# A nanobody for Mut7-C ubiquitin

Our target is Mut7-C ubiquitin from Thermoflexus, possibly just one domain of the protein.

Target: MIEIHLYGDLRRYIGQEDPRQDAVALLPYRPGTTVAEALRDLGVPLEEARHIFINGLYDPEGMRRALREGDRIGVFPQNMTMPHIRLFAPRATREG

Starting nanobody, numbered sequentially along the chain: EVQLVESGGGLVQAGGSLRLSCVASGIDYSLARMAWYRQPPGNERDWVATINTYGTNYADSVKGRFTVSRDNAKNTLYLQMNSLEPEDTATYYCWDINRGIWGQGTLVTVSS

Predicted complex (target, then binder):
């Protein structure tokens, strides 16, 4: 099973507008499918899906990544600013 | 316990039509976010259509031929399939996007 977590205005594509509730769509895992294909299945326009997090980690190539069983995908819109999103990025990868 | 039961499958000639039903059983069931998938013989399950409170979305292969609808009073999701082709032969499943559950499937066979 795949979890697709939609943020910002993308929440409307699964009918969840209440900011107090999670905007999570559950999709069956299908081998060989990508994040982009999963979003298309949900009716999310790919040009609106700017930033992809896979299992909590930002992936700049996430749209093309093949899904794995149990994946949790975070999807942020293009109109959401990078400062709001950076909390999910792996900022602390440097030793310091 | 919630269950999804598909029906309406069968044998139909190319160019024909069928309407599939998916009946949800359980207390306080909602069909707010549902999908149809199909599994052709010897192949994996493919997405067909999604319905939520804001609209419907269809796979390119079925656009213009298939229509998803629901009757919330009857807790029933429908898939109207028109202009059927042999390539539409598959077991059709409904899927609950909120709960992550499948129905049992209903077989559609389209003969040439």

Every structure and outcome here comes from a model's prediction, and none from an experiment.

## CDR1 and CDR2

We begin in the binder's CDR1. If A32K is introduced, binding is predicted to weaken. Neither the alanine nor the much longer, positively charged lysine keeps a steady contact with the target, so the contacts don't tell us why. The starting design remains the current lead.

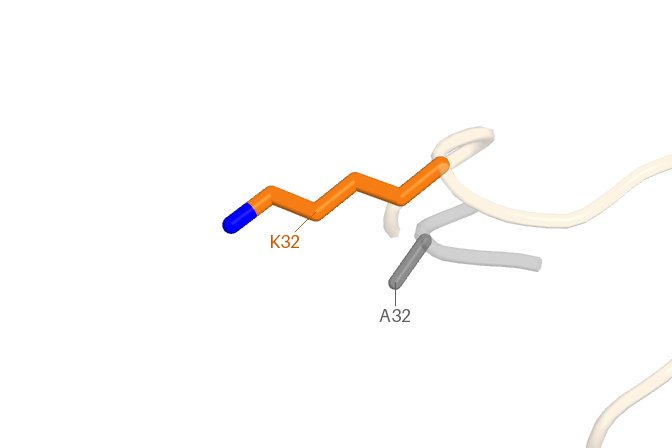
A32K, with no target residue near enough to draw; in the close-ups, the old side chain is gray, the new one orange and the target's residues blue. The close-ups each come from a single predicted structure, whose polar contacts are dashed; only those that persist from model to model count as bonds in the text.

Staying in CDR1, predicted engagement of the target wanes with D28G. Again, neither residue holds on to the target. Glycine removes a charge and frees the backbone, so perhaps the loop keeps its shape less well, but that is a guess. We keep the aspartate.

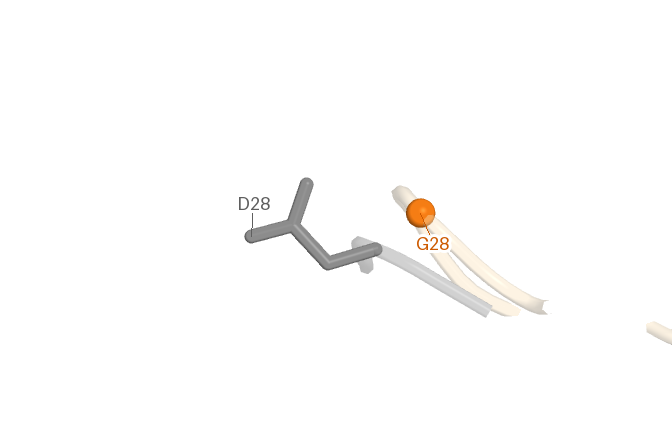
D28G, with no target residue close enough to show.

Introduce T50N, in CDR2, and what you get is a predicted decline in binding. The threonine hydrogen-bonds to the backbone of target D41, in a helix. Asparagine bonds to the backbone of both D41 and L42, and binder R33 gains a bond to the backbone of target G15. But binder N57 loses its bond to the backbone of target R40. Adding hydrogen bonds, it seems, need not pay when the surroundings shift. T50 stays.

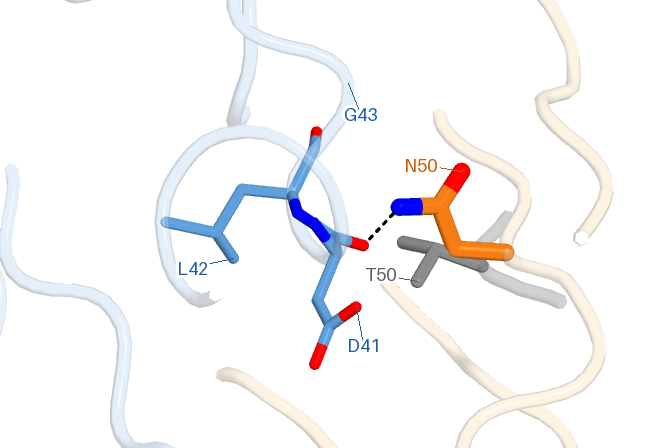
T50N beside target D41, L42 and G43.

Further along CDR2, Y54V is likely a large improvement in binding. The tyrosine rests against target R12, in another helical stretch, while valine touches both R12 and Y13. Its neighbours join in: binder N52 now sits against Y13, and binder T53 meets target G15 and hydrogen-bonds to its backbone. My reading is that a compact side chain lets the whole loop settle closer than the bulky ring allows. This variant becomes the current lead.

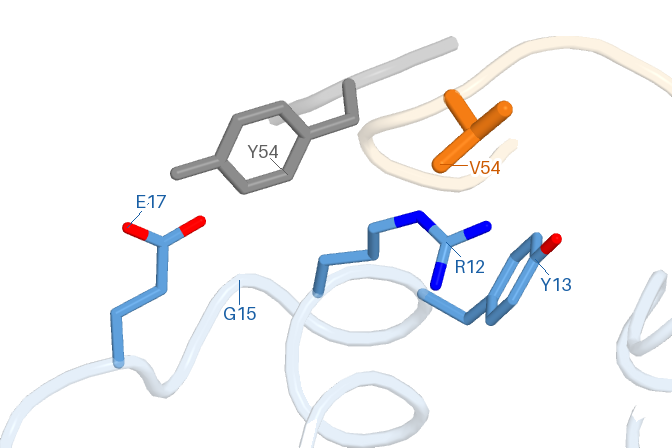
Y54V with target R12, Y13, G15 and E17.

## CDR3 and the target's strand

Now to the binder's CDR3. If N98L is introduced, binding is expected to improve. The asparagine only grazes V24 and L26 on a target strand, and leucine grazes those and I14 as well. All of these are hydrophobic, which may suit leucine, though such faint contacts are a thin explanation. N98L joins Y54V in the current lead.

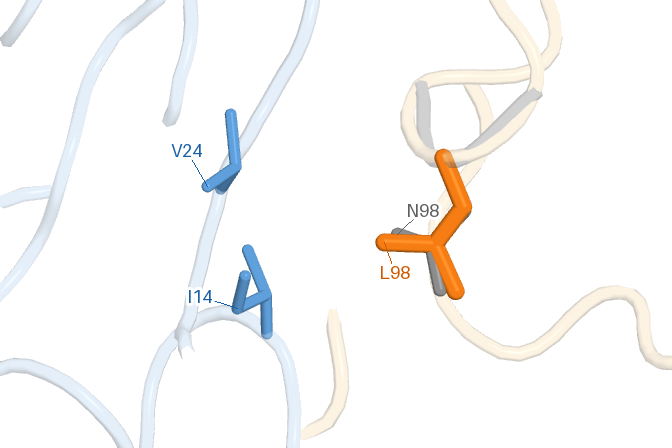
N98L near target I14 and V24.

Computed engagement of the target falls sharply with G100F, also in CDR3. The glycine lies lightly against target M1 and L26. With phenylalanine, the model cannot place the binder with any confidence, so we have no new contacts to read. The loop may need glycine's small size or its unusual backbone freedom. We keep G100.

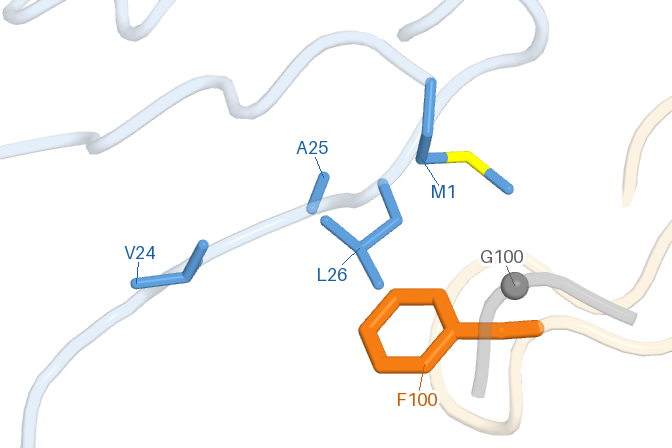
G100F with target M1, V24, A25 and L26.

Introduce L98F and the prediction is no real shift in binding. Like leucine, the ring just brushes target V24 and L26, and it trades a light touch on I14 for one on Q16. The extra hydrophobic surface apparently finds little to cover. The current lead keeps its leucine.

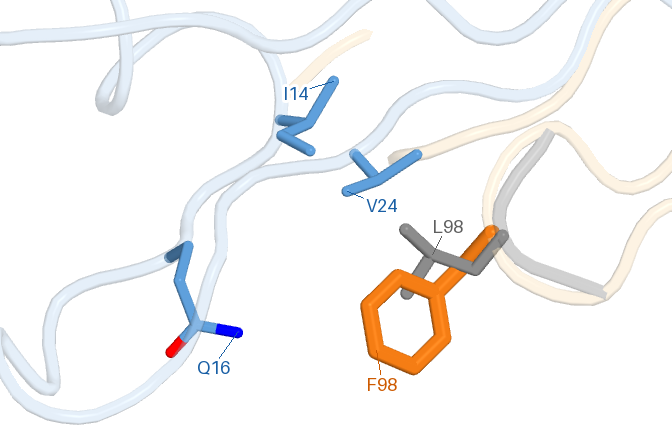
L98F among target I14, Q16 and V24.

## The loops facing the helices and strand

Back in CDR1, R33A is likely an improvement in binding. The arginine lies against target I14 and hydrogen-bonds to its backbone, and alanine keeps only the nonpolar contact. Binder T53 also loses its bond to target G15, and binder N57 its contact with target G43. So the contacts alone don't explain the gain. Possibly, confining a long, charged side chain beside I14 costs more than its bond returns. The current lead now carries R33A, Y54V and N98L.

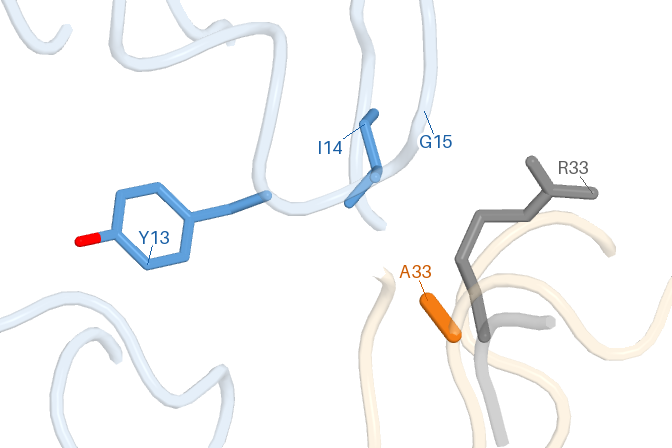
R33A next to target Y13, I14 and G15.

If T50I is introduced into CDR2, binding is predicted to weaken. In the current lead, T50 bonds to the backbone of target D41 and nestles against L42. Isoleucine touches both residues but has no hydroxyl to make the bond, and binder N57 again lets go of the target R40 backbone. Since asparagine also does worse, I infer that this site wants threonine's small size along with its polar group. We leave T50 alone.

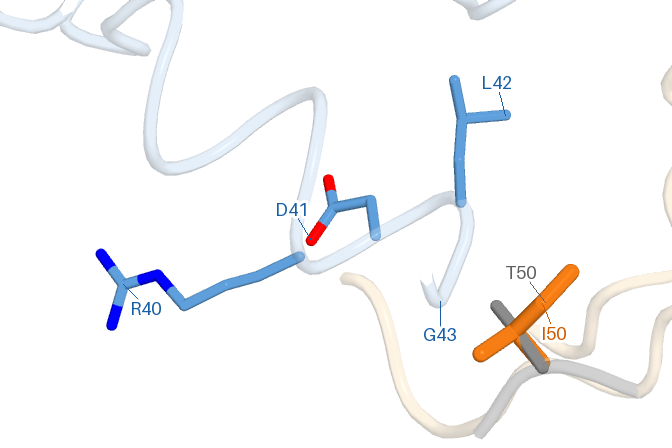
T50I with target R40, D41, L42 and G43.

Predicted engagement of the target persists essentially unchanged with R99K, in CDR3. Arginine and lysine are both long and positive, and each only skims target L26. That is a conservative swap at the edge of the interface, and we don't carry it forward.

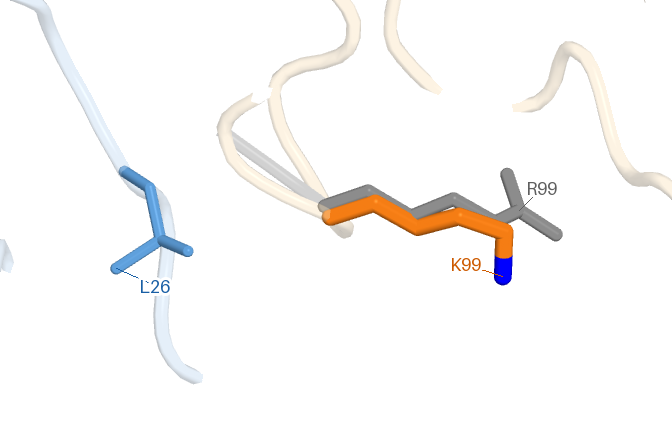
R99K beside target L26.

Introduce T53G, in CDR2, and expected binding hardly moves. The threonine now bonds to the backbone of target R12 and rests on G15. Glycine gives up both, but its own backbone hydrogen-bonds to that of target Y13, and binder N57 regains contact with target G43. One way of holding the loop seems to substitute for another. The current lead retains T53.

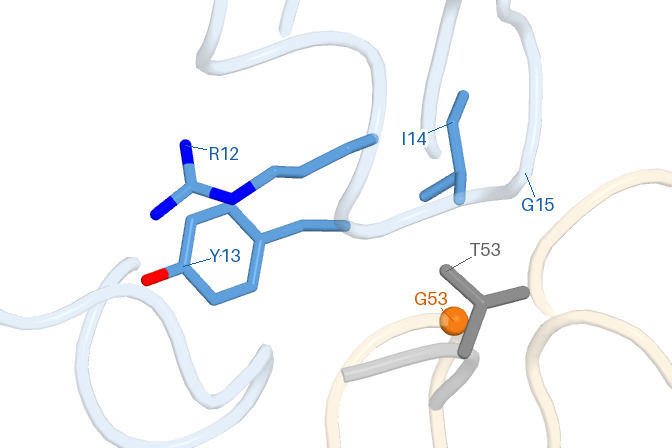
T53G with target R12, Y13, I14 and G15.

W95M, in CDR3, is likely a major setback for binding. The tryptophan spreads across target L26, L27 and P28 and hydrogen-bonds to the L26 backbone. Methionine reaches only P28, and binder Y37, in the framework, loses touch with target R30. Tryptophan offers a broad, flat surface and an NH donor in one rigid piece. Methionine offers neither, which probably accounts for the drop. W95 stays.

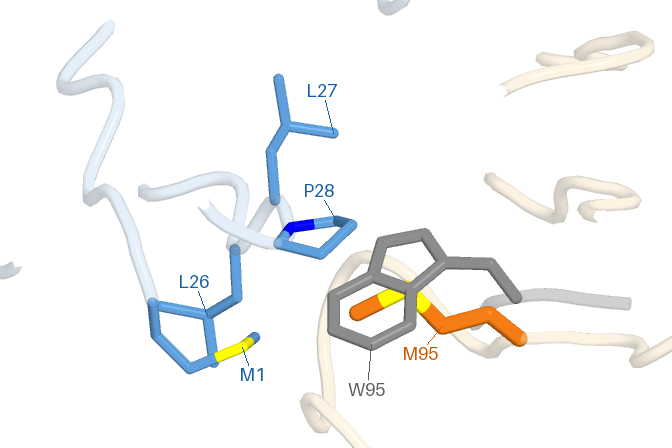
W95M with target M1, L26, L27 and P28.

If N57S is introduced into CDR2, binding is predicted to stay about the same. The asparagine bonds to the backbone of target R40, whereas the shorter serine merely brushes R40 and G43. So that bond looks dispensable, and its loss is unlikely to be the whole story behind T50N and T50I. We stay with N57.

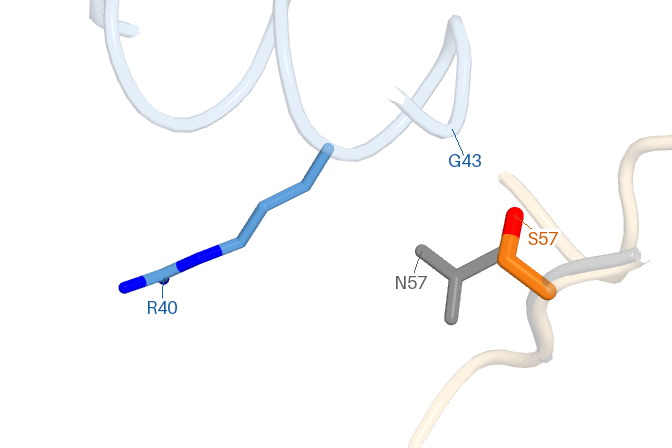
N57S near target R40 and G43.

We return to A32K in CDR1, this time on the current lead, and modelled engagement of the target holds about steady. The alanine now grazes target I14, while lysine reaches a hydrogen bond to the backbone of target G15. That bond may offset whatever the lysine costs in the starting design. We keep alanine, but notice that the same swap can fare differently once its surroundings change.

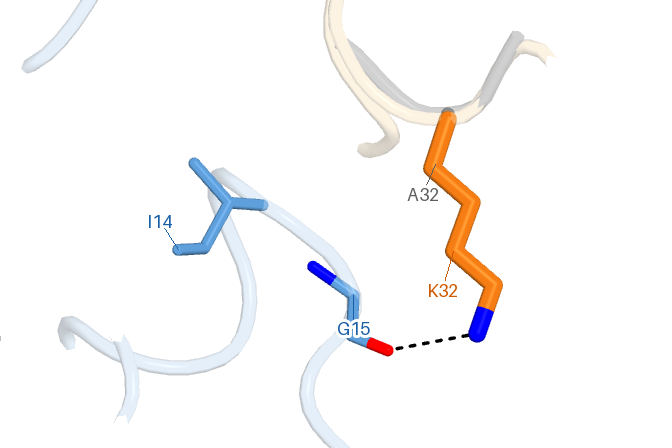
A32K with target I14 and G15.

## CDR3 and binder position 50

Introduce L98N, undoing our earlier CDR3 swap, and you get no clear shift in predicted binding. Leucine by now sits properly against target I14. Asparagine instead bonds to the I14 backbone, and its own backbone bonds to target R94, while binder T53 loses contact with target G15. With R33A in place, polar contacts seem able to stand in for the hydrophobic one, so leucine's earlier advantage looks dependent on context. L98 remains.

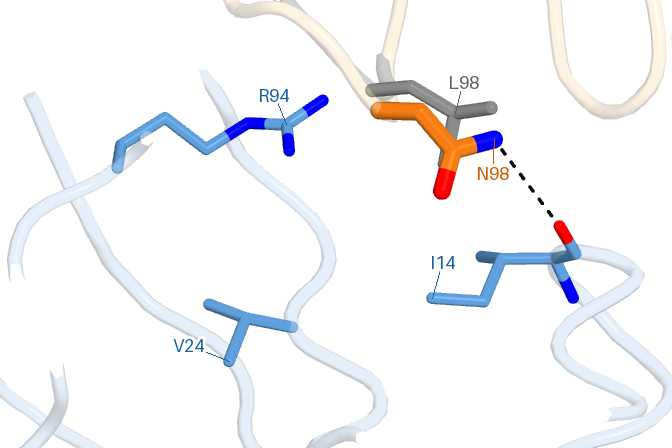
L98N with target I14, V24 and R94.

G100N, in CDR3, is likely a setback for binding. Where glycine skims target M1 and L26, asparagine presses on L26, and the pose shifts. Binder N52 gains a bond to the target Y13 backbone, binder W95 reaches target L42, and binder I97 reaches target I14. In exchange, binder Y37 leaves target R30, binder W47 leaves target R40, and binder T53 loses its bond to target R12. Together with G100F, this suggests that a side chain here disturbs how the binder sits. We keep glycine.

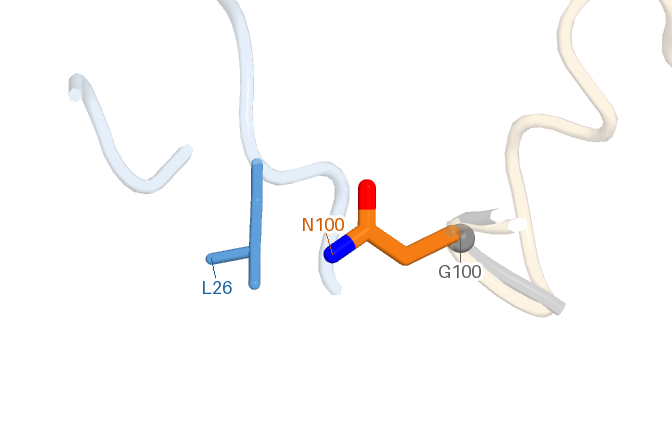
G100N beside target L26, with the old binder laid onto the new pose.

If L98F is introduced into CDR3 now, with R33A present, binding is expected to weaken. Both side chains rest on target I14, and binder D60 even gains a salt bridge to target R40, so the contacts don't account for the decline. Phenylalanine is neutral in one setting and unfavorable in another, and the current lead keeps leucine.

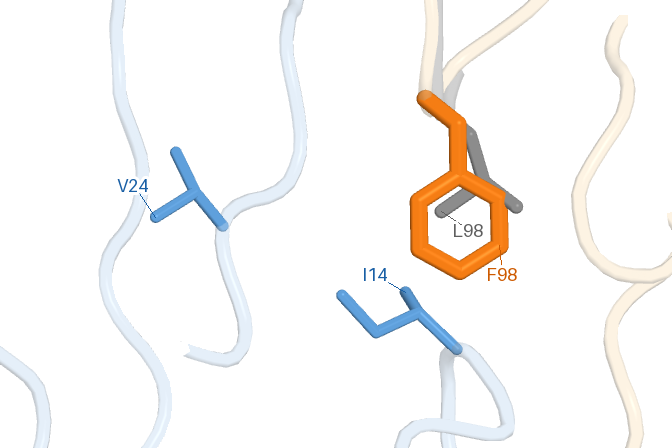
L98F with target I14 and V24.

Predicted engagement of the target drops steeply with T50K, in CDR2. Lysine keeps the contact with target L42 but loses threonine's bond to the D41 backbone. Binder W47, in the framework, loses both its own bond to that backbone and its contact with target R40, although binder N52 gains a bond to the target Y13 backbone. You might expect lysine to pair with D41's acidic side chain, but no salt bridge appears. Once more, a larger residue seems to fit this site poorly, and T50 stays.

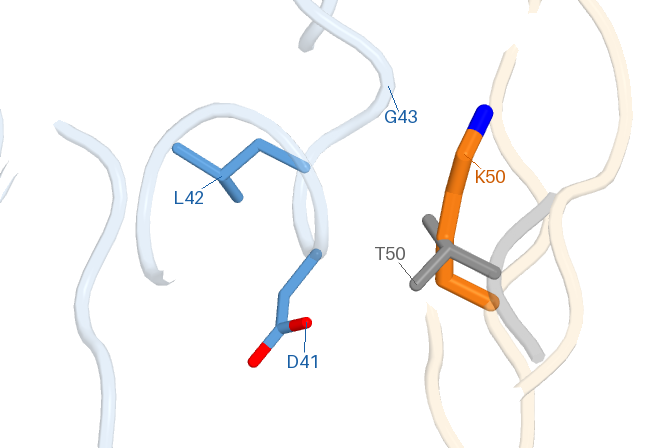
T50K with target D41, L42 and G43.

## What the target wants

The best design overall carries R33A, Y54V and N98L. It is predicted to bind far better than the starting nanobody, and its interface is modelled with confidence.

Its sequence: EVQLVESGGGLVQAGGSLRLSCVASGIDYSLAAMAWYRQPPGNERDWVATINTVGTNYADSVKGRFTVSRDNAKNTLYLQMNSLEPEDTATYYCWDILRGIWGQGTLVTVSS

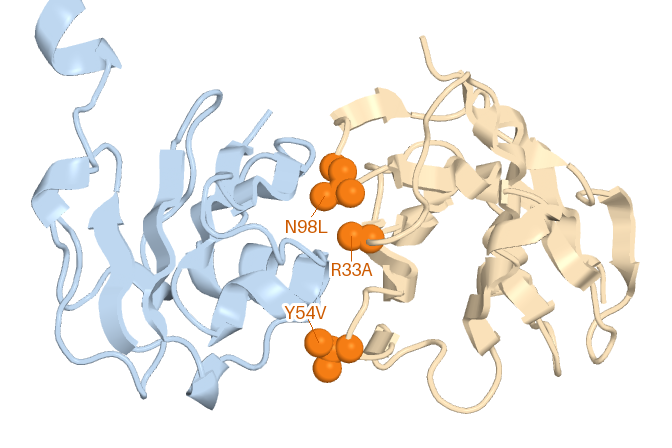
The whole final complex, with the target pale blue, the binder pale orange and the side chains that differ from the start as orange spheres.

Along the target's strand, the predictions favor a broad aromatic side chain that can donate a hydrogen bond: binder W95, covering target L26 to P28. Beside it, binder I97 touches target A25 and L42 and pairs backbone to backbone with L26, while framework Y37 and W102 lie against target P28. Those supporting residues are never swapped, so their importance is inferred from contacts alone. Binder position 100 does best as glycine.

At the target's R40 to L42 helix, the predictions favor a small hydroxyl side chain, binder T50, bonding to the D41 backbone alongside binder W47. Around target R12 to I14, they favor compact, nonpolar residues: valine at binder 54, which brings the largest gain, and alanine at 33. Leucine suits binder 98, though asparagine does about as well once A33 is present. Binder positions 53, 57 and 99 each tolerate the one swap tried.

The predictions argue against trading W95 for a slimmer residue, enlarging binder positions 50 or 100, removing binder D28, or keeping tyrosine at 54 and arginine at 33. Lysine at 32 and phenylalanine at 98 are neutral at best. Overall, they favor side chains that fit closely against this target's hydrophobic patches and exposed backbone, and an added hydrogen bond or salt bridge is no guarantee of a gain.